Biochemist: A lone phenylalanine sits among the residues of this site, on an acyl-CoA thioesterase from Myxococcia.

The target reads: MSPVLPDRSLFKVKVDMEVRWGDMDALGHVNNARYLTFFETARIAYFGSLGPDKRISVEGATPVLARVTCDYLRPVEYPATLQVGVRVTRVGSTSFEFEHLVLDKATGEPCAFGTAVLVAFDLRTRAKAPLPESIRARIREVDGL

The starting minibinder reads: MEYDFEGMKTEEAKEAFEEFVEATLDKADAYIRLVENGGDPESKAAFEEAEQNYEDALERAMEEYERDKAQQ

The predicted pose of the binder on its target:
Amino acid sequence: MSPVLPDRSLFKVKVDMEVRWGDMDALGHVNNARYLTFFETARIAYFGSLGPDKRISVEGATPVLARVTCDYLRPVEYPATLQVGVRVTRVGSTSFEFEHLVLDKATGEPCAFGTAVLVAFDLRTRAKAPLPESIRARIREVDGL
Amino acid sequence: MEYDFEGMKTEEAKEAFEEFVEATLDKADAYIRLVENGGDPESKAAFEEAEQNYEDALERAMEEYERDKAQQ
């Protein structure tokens, strides 16, 4: 039984990523931690033009991964190009949640799906902080939240 | 699979999470520079290094999560 995936058209931000030979584990498939780094790269692209210097530089607060899930739907082997779509599904005062949908670019087949909860942390105190307005504005612009 | 890095209790796990936070910031900075510089070789190399450091820190945090979970 396959999980129910969100409609791919909901993912307005997509990043193409080349699978490298070094991404393979001993079984010849992209390893689990590698998918989480693909997710992070796509999340960076979601916010890549935010902030005064076009960085994910939030004045004194930075989103950090607090929780992540990943469902591995189809093994991926080198060589491949993956299209990683990201969207925000929930926004709180200090946190927000992404969905990530990974497609094989050549075939359109879903390869992985995952969620991530990001929490803004103050760089000095290392404590949770309110989400910066630049982040809130981008989420509102892209995903209407 | 699921990882809840905020829920970890041991000092080793907390330290691993702090290192992961730092690696997250470094990767984000390197990615932004990569995009701003049009993907030049120097920026690609810097991003690849930051990405590897992020992945190493993530794997350590995952290991410490499993170790911390086993102690509960």
């Amino acid at each position: 039984m396959s999980p129910v995936l969100p409609d791919r058209s909901l993912f307005k931000v997509k990043v193409d990523m080349e699978v490298r030979w070094g991404d393979m584990d001993a079984l010849g498939h992209v390893n689990n931690a590698r998918y989480l780094t693909f997710f992070e790269t796509a999340r960076i692209a979601y916010f890549g033009s935010l902030g005064p210097d076009k960085r994910i530089s939030v004045e004194g607060a930075t989103p950090v991964l607090a929780r992540v899930t990943c469902d591995y739907l189809r093994p991926v082997e080198y060589p491949a190009t993956l299209q990683v779509g990201v969207r925000v599904t929930r926004v709180g005062s200090t946190s927000f949640e992404f969905e990530h949908l990974v497609l094989d670019k050549a075939t359109g087949e879903p390869c992985a799906f995952g969620t991530a909860v990001l929490v803004a942390f103050d760089l000095r105190t290392r404590a949770k902080a309110p989400l910066p307005e630049s982040i809130r504005a981008r989420i509102r612009e892209v995903d209407g939240l | 699979m699921e990882y809840d890095f905020e829920g970890m209790k041991t000092e080793e796990a907390k330290e691993a999470f702090e290192e992961f936070v730092e690696a997250t910031l470094d990767k984000a900075d390197a990615y932004i520079r990569l995009v701003e510089n049009g993907g030049d070789p120097e920026s690609k190399a810097a991003f690849e290094e930051a990405e590897q450091n992020y992945e190493d820190a993530l794997e350590r945090a995952m290991e410490e999560y499993e170790r911390d979970k086993a102690q509960q």

How do they meet?

Structural biologist: However believable, the structures and binding effects here are all computed, not measured. The binder's opening strand pairs with the target's backbone at Ala66, Val68 and Cys70. Its first helix lies against target Val64 and Leu123, and its second against target Leu36 and Glu40.

Biochemist: Could changing binder Asp29 to Leu boost affinity?

Structural biologist: Yes, the predicted gain is large. Asp29 has no stable partner, whereas Leu rests against target Leu123, probably extending the hydrophobic interface. This mutant becomes the current lead.

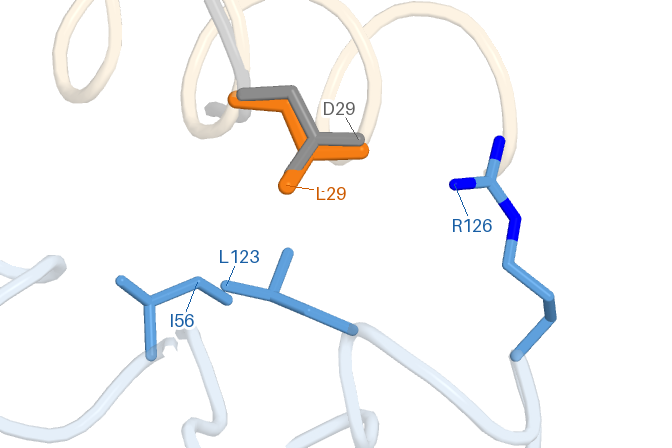
Asp29 to Leu near target Ile56, Leu123 and Arg126, with the old binder overlaid on the new pose, the old side chain gray, the new orange and target residues blue. Each close-up shows one of several predicted models, with close polar atoms joined by dashes; the text counts only contacts that most of the models share.

Biochemist: True or false: Glu6 to Asn with Asp26 to Leu binds less tightly than the current lead.

Structural biologist: True, far less tightly in the prediction. The binder gives up salt bridges from Glu6 to target Lys128 and from Asp26 to target Arg126, and its Leu25 leaves target Phe121. Lost charge pairing is a plausible cause, though neither edit is isolated.

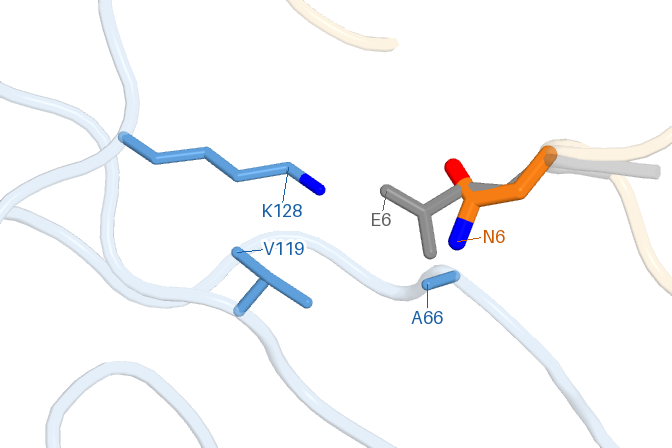
Glu6 to Asn near target Ala66, Val119 and Lys128.

Biochemist: Would Tyr3 to His be preferred over the current lead?

Structural biologist: No, the lead is predicted to bind better. His keeps the backbone hydrogen bond to target Val68 but loses Tyr's packing against it. The smaller, more polar ring seems to cover that valine poorly.

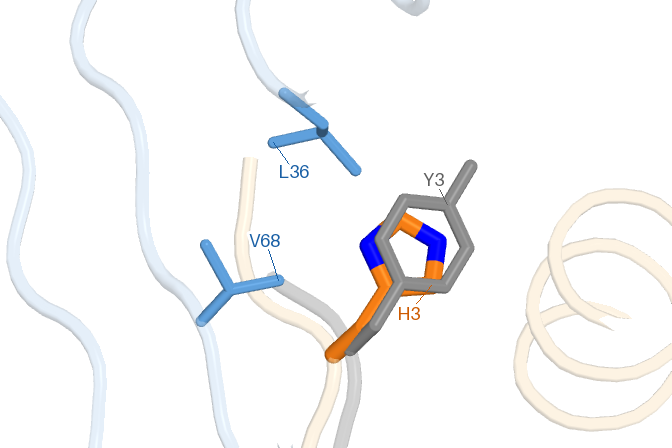
Tyr3 to His near target Leu36 and Val68.

Biochemist: Could Val21 to Ala with Thr24 to Val strengthen binding?

Structural biologist: No, modelled binding drops sharply. Val21 sits against target Val64 and Phe121, while Ala only grazes Val64. Binder position 24 touches that valine either way. I suspect the shortened side chain leaves a gap, but both edits could contribute.

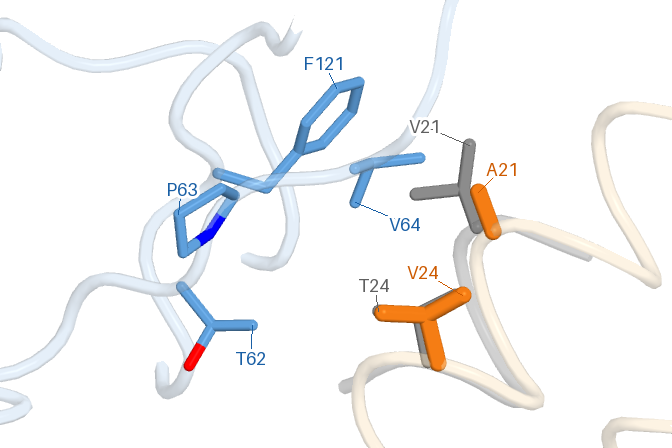
Val21 to Ala and Thr24 to Val near target Val64 and Phe121.

Biochemist: True or false: Asp4 to Leu loosens the binder's hold.

Structural biologist: True, and the predicted loss is large. Both side chains lie against target Arg67, while binder Glu6 trades packing on target Ala66 for a backbone hydrogen bond. An acid may suit the arginine better, but the contacts hardly explain so big a drop.

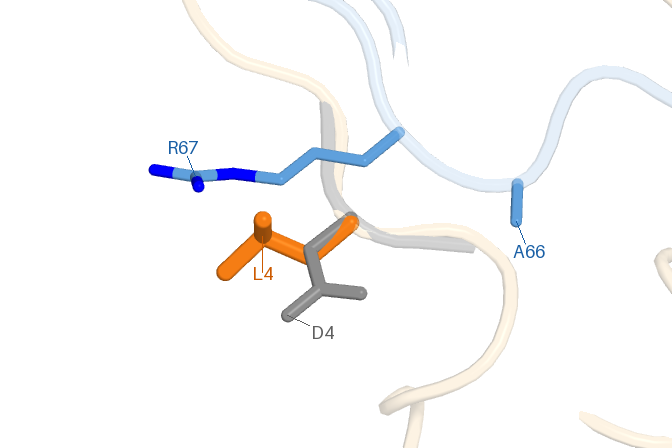
Asp4 to Leu near target Ala66 and Arg67.

Biochemist: Would Tyr3 to Lys with Phe5 to Ile engage the target better?

Structural biologist: No, the current lead is predicted to be far better. Its Tyr3 and Phe5 pack against target Val68 and Ala66 and hydrogen-bond to their backbone. The mutant cannot be placed reliably, so it is only a guess that removing the rings undermines strand pairing.

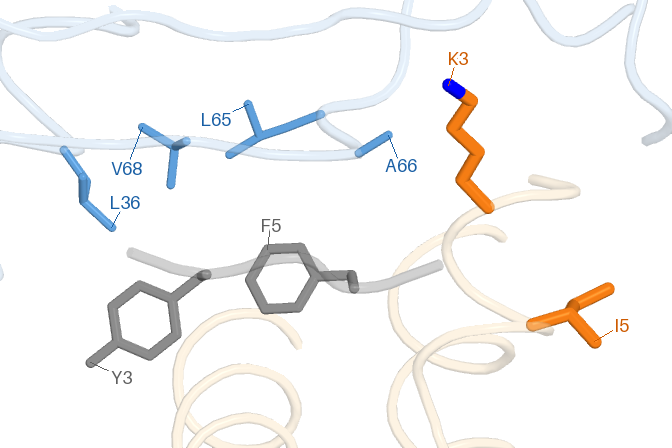
Tyr3 to Lys and Phe5 to Ile, overlaid on the earlier pose, near target Leu65, Ala66 and Val68.

Biochemist: Could Leu25 to Ile with Leu29 to Tyr raise affinity?

Structural biologist: No, computed binding weakens. Tyr29 keeps the contact with target Leu123 and adds a hydrogen bond to its backbone. Ile25 still meets target Leu123 and Arg126 but loses Phe121, perhaps because it branches closer to the backbone. Either edit could be responsible.

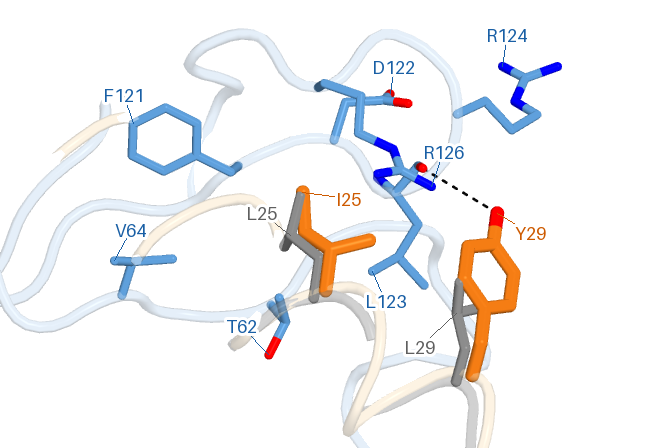
Leu25 to Ile and Leu29 to Tyr near target Phe121, Leu123 and Arg126.

Biochemist: True or false: Val21 to Ala with Glu22 to Lys binds less tightly.

Structural biologist: True, by a wide predicted margin. Ala21 keeps target Val64 but no longer reaches Phe121, and Lys22 forfeits the salt bridge to target Arg126. Thinner packing and a positive charge near arginine may both hurt.

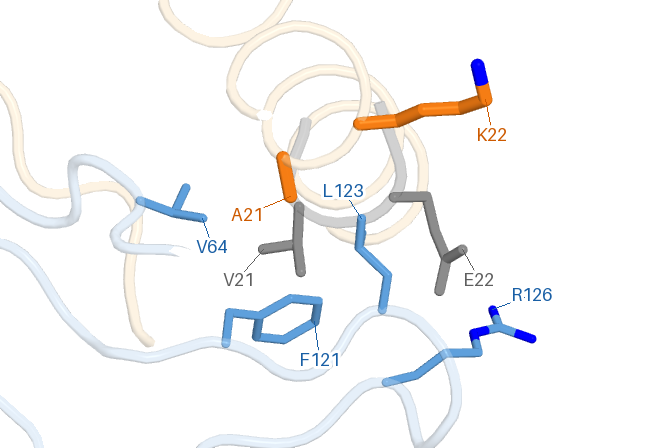
Val21 to Ala and Glu22 to Lys near target Val64, Phe121 and Arg126.

Biochemist: Would you prefer Glu6 to Leu with Leu29 to Ile over the current lead?

Structural biologist: No, the predictions strongly favor the lead. Leu6 gains target Val119 but sacrifices the salt bridge to target Lys128, and Ile29 loses hold of target Leu123. The pose also shifts, taking binder Tyr3 and Asp4 off their packing partners, so blame is hard to assign.

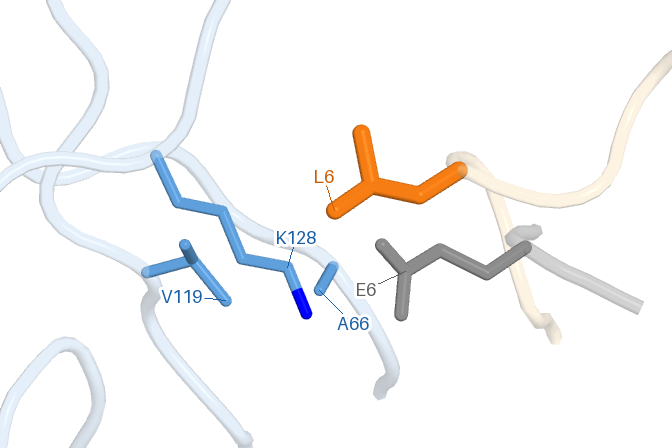
Glu6 to Leu near target Ala66, Val119 and Lys128.

Biochemist: Could Met1 to Gly with Phe17 to Ile improve binding?

Structural biologist: No, binding is expected to fall. Gly keeps the backbone hydrogen bond to target Cys70 but has no side chain to replace Met against target Leu36, Cys70 and Tyr72. Position 17 loses only a glancing touch on target Leu65, so Met1 seems the likelier cause, though that is unproven.

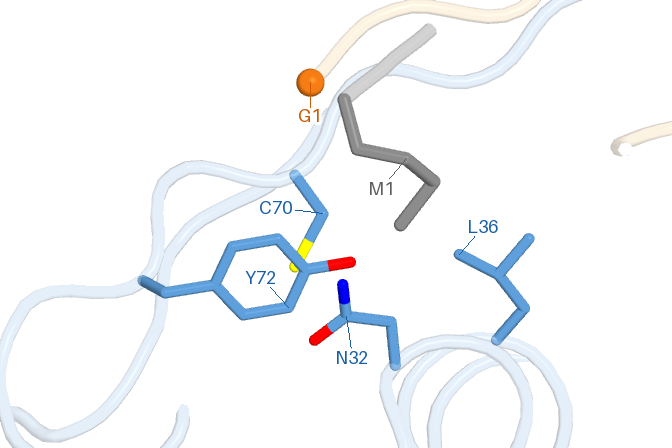
Met1 to Gly near target Leu36, Cys70 and Tyr72.

Biochemist: True or false: Val21 to Phe weakens binding.

Structural biologist: True, and greatly, as modelled. Phe still meets target Val64 and Phe121, but elsewhere the binder loses contacts from Phe20 to target Val64, Met1 to target Leu36 and Glu6 to target Lys128. The ring may be too bulky to let the rest settle.

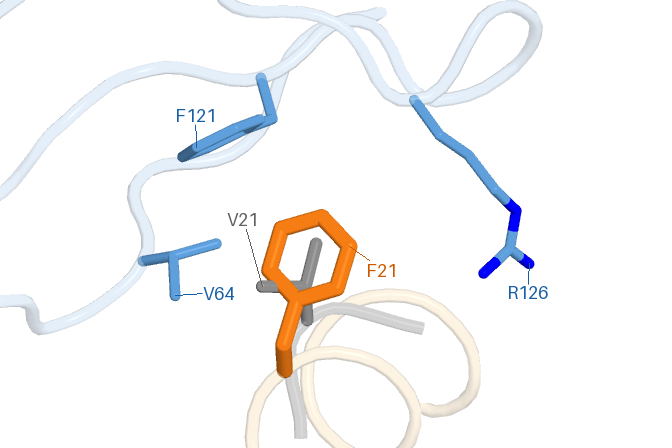
Val21 to Phe near target Val64, Phe121 and Arg126.

Biochemist: Would Ala28 to Phe with Val35 to Asn be the better choice?

Structural biologist: No, the current lead is predicted to bind far better. Position 28 moves from target Thr62 to Ile44, and position 35 loses a faint contact with target Asp53. The binder shifts, parting its Leu25 from target Phe121 and its Tyr54 from target Glu40. Bulk at 28 may drive that movement.

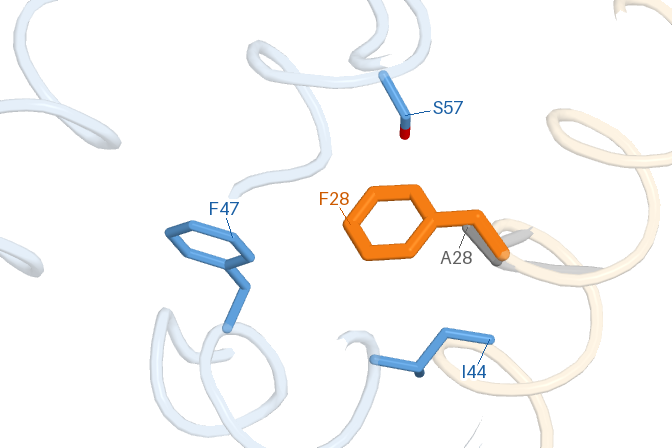
Ala28 to Phe, with the old binder overlaid on the new pose, near target Ile44, Phe47 and Ser57.

Biochemist: Could Asp4 to Tyr with Leu25 to Phe boost affinity?

Structural biologist: No, predicted affinity falls steeply. Phe25 adds target Thr62 and Val64 to Leu's contacts, but Tyr4 merely brushes target Arg67, where Asp rested. The pose shifts, and binder Met1 loses its packing and backbone bond with target Cys70. Gains along the helix apparently cannot repay a loosened strand.

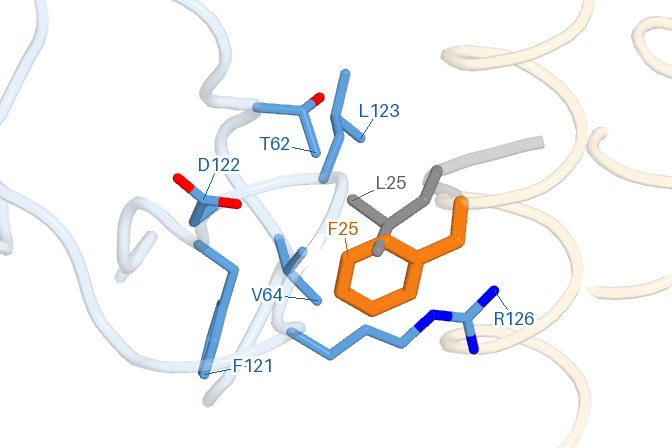
Leu25 to Phe near target Thr62, Val64, Phe121 and Leu123.

Biochemist: True or false: Glu18 to Ser with Val21 to Ile binds less tightly.

Structural biologist: False, it is predicted to bind more tightly, and both edits join the current lead. Position 18 has no lasting target contact before or after. Ile21 meets target Val64 and Phe121 as Val does. Its extra carbon may fill the space without an aromatic ring's bulk, although Ser18 could contribute too.

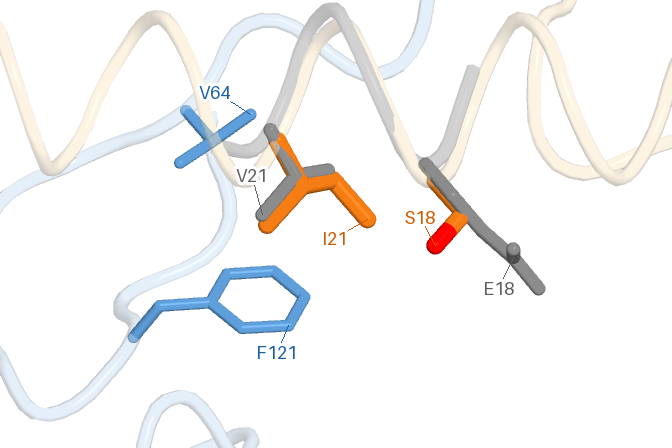
Glu18 to Ser and Val21 to Ile, with target Val64 and Phe121.

Biochemist: Would Val35 to Ile be preferred over this lead?

Structural biologist: No, predicted binding is about equal, so the lead stays. Val35 has no stable partner and Ile only skims target Asp53, while binder Tyr31 picks up target Pro52. These contacts seem too peripheral to matter.

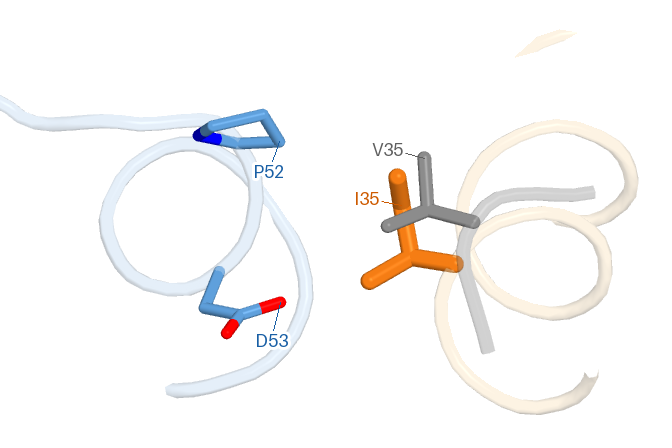
Val35 to Ile near target Pro52 and Asp53.

Biochemist: Could Lys9 to Glu tighten binding?

Structural biologist: No, computed binding stays about level, and the edit is not kept. Neither side chain engages the target from this loop, which probably explains why reversing the charge does so little.

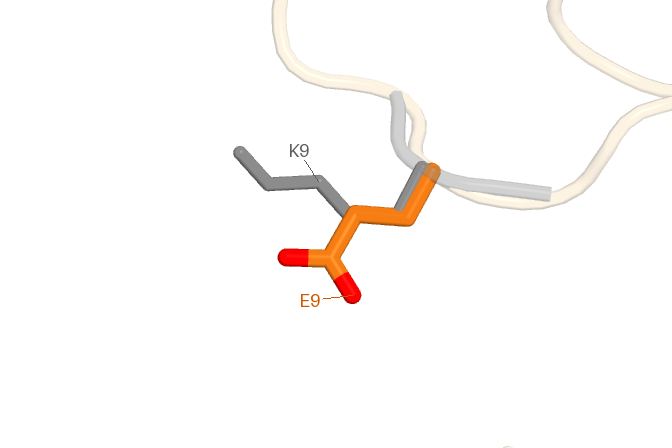
Lys9 to Glu, with no target residue close enough to draw.

Biochemist: True or false: Ile21 to Trp binds less tightly than the current lead.

Structural biologist: True, with a large predicted loss. Trp still contacts target Val64 and Phe121, but the binder moves. Its Lys27 gains hydrogen bonds to target Thr37 and Thr41, while its Tyr3 and Asp4 stop packing against target Val68 and Arg67. As with Phe here, excess bulk seems to disturb distant contacts.

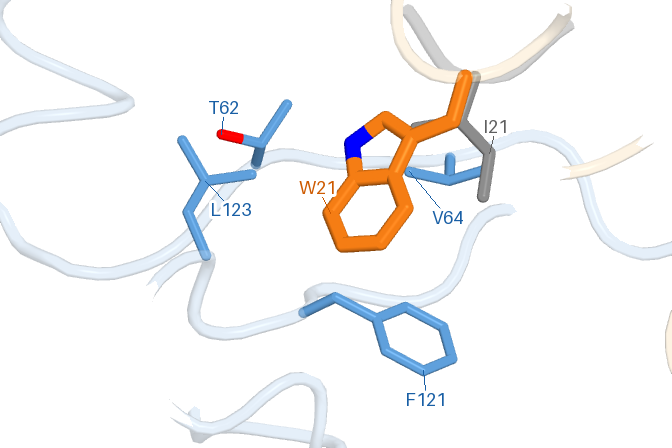
Ile21 to Trp, with the old binder overlaid on the new pose, near target Val64 and Phe121.

Biochemist: Would Thr24 to Phe with Tyr54 to Lys suit the target better?

Structural biologist: No, the current lead is far ahead in predicted binding. Phe24 keeps target Val64 and adds Thr62, and Lys54 replaces a hydrogen bond to target Glu40 with a salt bridge. Yet binder Ile21 loses target Val64, and binder Phe5 loses target Leu65. The new ring may crowd out Ile21, though the edits are not separated.

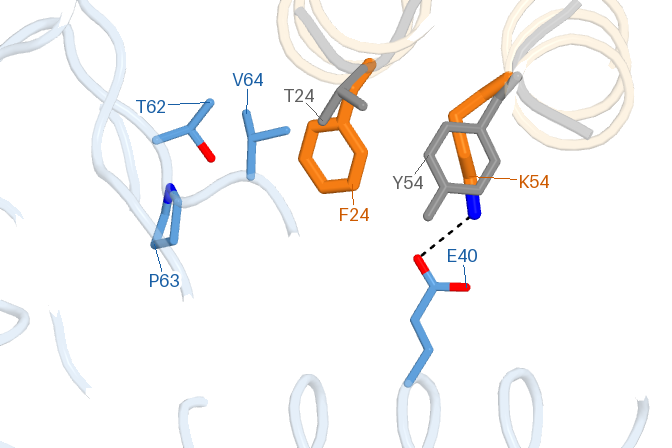
Thr24 to Phe and Tyr54 to Lys near target Glu40, Thr62 and Val64.

Biochemist: Could Glu2 to Asn with Glu36 to Thr increase affinity?

Structural biologist: No, the prediction is far worse, and it yields no trustworthy pose. In the current lead, Glu2 forms a salt bridge with target Arg67 and lies against target Thr69, while binder Glu36 has no steady partner. That points tentatively to the lost charge at position 2.

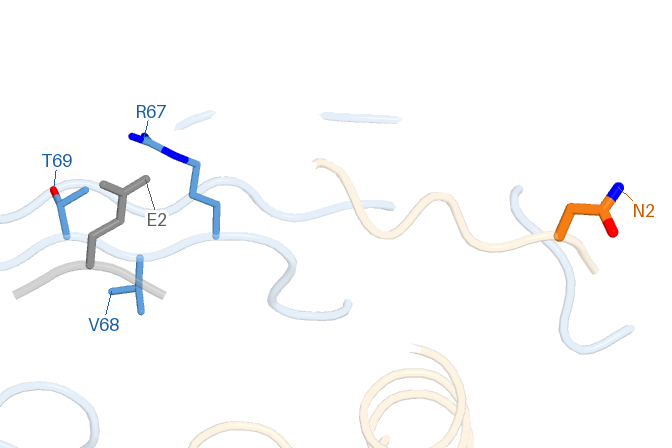
Glu2 to Asn, overlaid on the earlier pose, near target Arg67, Val68 and Thr69.

Biochemist: Which design comes out best overall?

Structural biologist: The one carrying Asp29 to Leu, Glu18 to Ser and Val21 to Ile. It is predicted to bind far better than the start, with a confidently modelled interface.

Its sequence is: MEYDFEGMKTEEAKEAFSEFIEATLDKALAYIRLVENGGDPESKAAFEEAEQNYEDALERAMEEYERDKAQQ

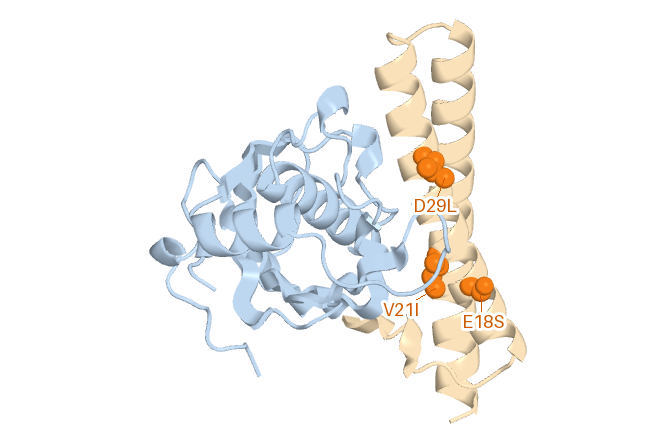
The final complex, with the target pale blue, the binder pale orange and side chains that differ from the start as orange spheres.

Biochemist: So what does this target want from a binder?

Structural biologist: The predictions favor a strand paired with the target's backbone at Ala66, Val68 and Cys70, with binder Met1, Tyr3 and Phe5 laying large hydrophobic or aromatic side chains across it. Backbone bonds alone appear insufficient.

On the first helix, they favor medium aliphatic side chains, Ile21, Leu25 and Leu29, against target Val64, Phe121 and Leu123. Binder Phe20 covers target Val64 and Leu65, while binder Thr24 and Ala28 stay small. Around that patch, binder acids meet the target's positive charges: Glu2 and Asp4 at Arg67, Glu6 at Lys128, and Glu22 and Asp26 at Arg126. Binder Lys27 and Tyr54 offer polar partners to target Glu40.

The predictions argue against removing those acids, trimming the strand's side chains or position 21, and putting aromatic rings at 21, 24, 25 or 28. Much of that rests on paired edits, and the warning against rings is firmest at 21, where single edits show it. A new local contact seems worth little if it unseats the rest of the interface.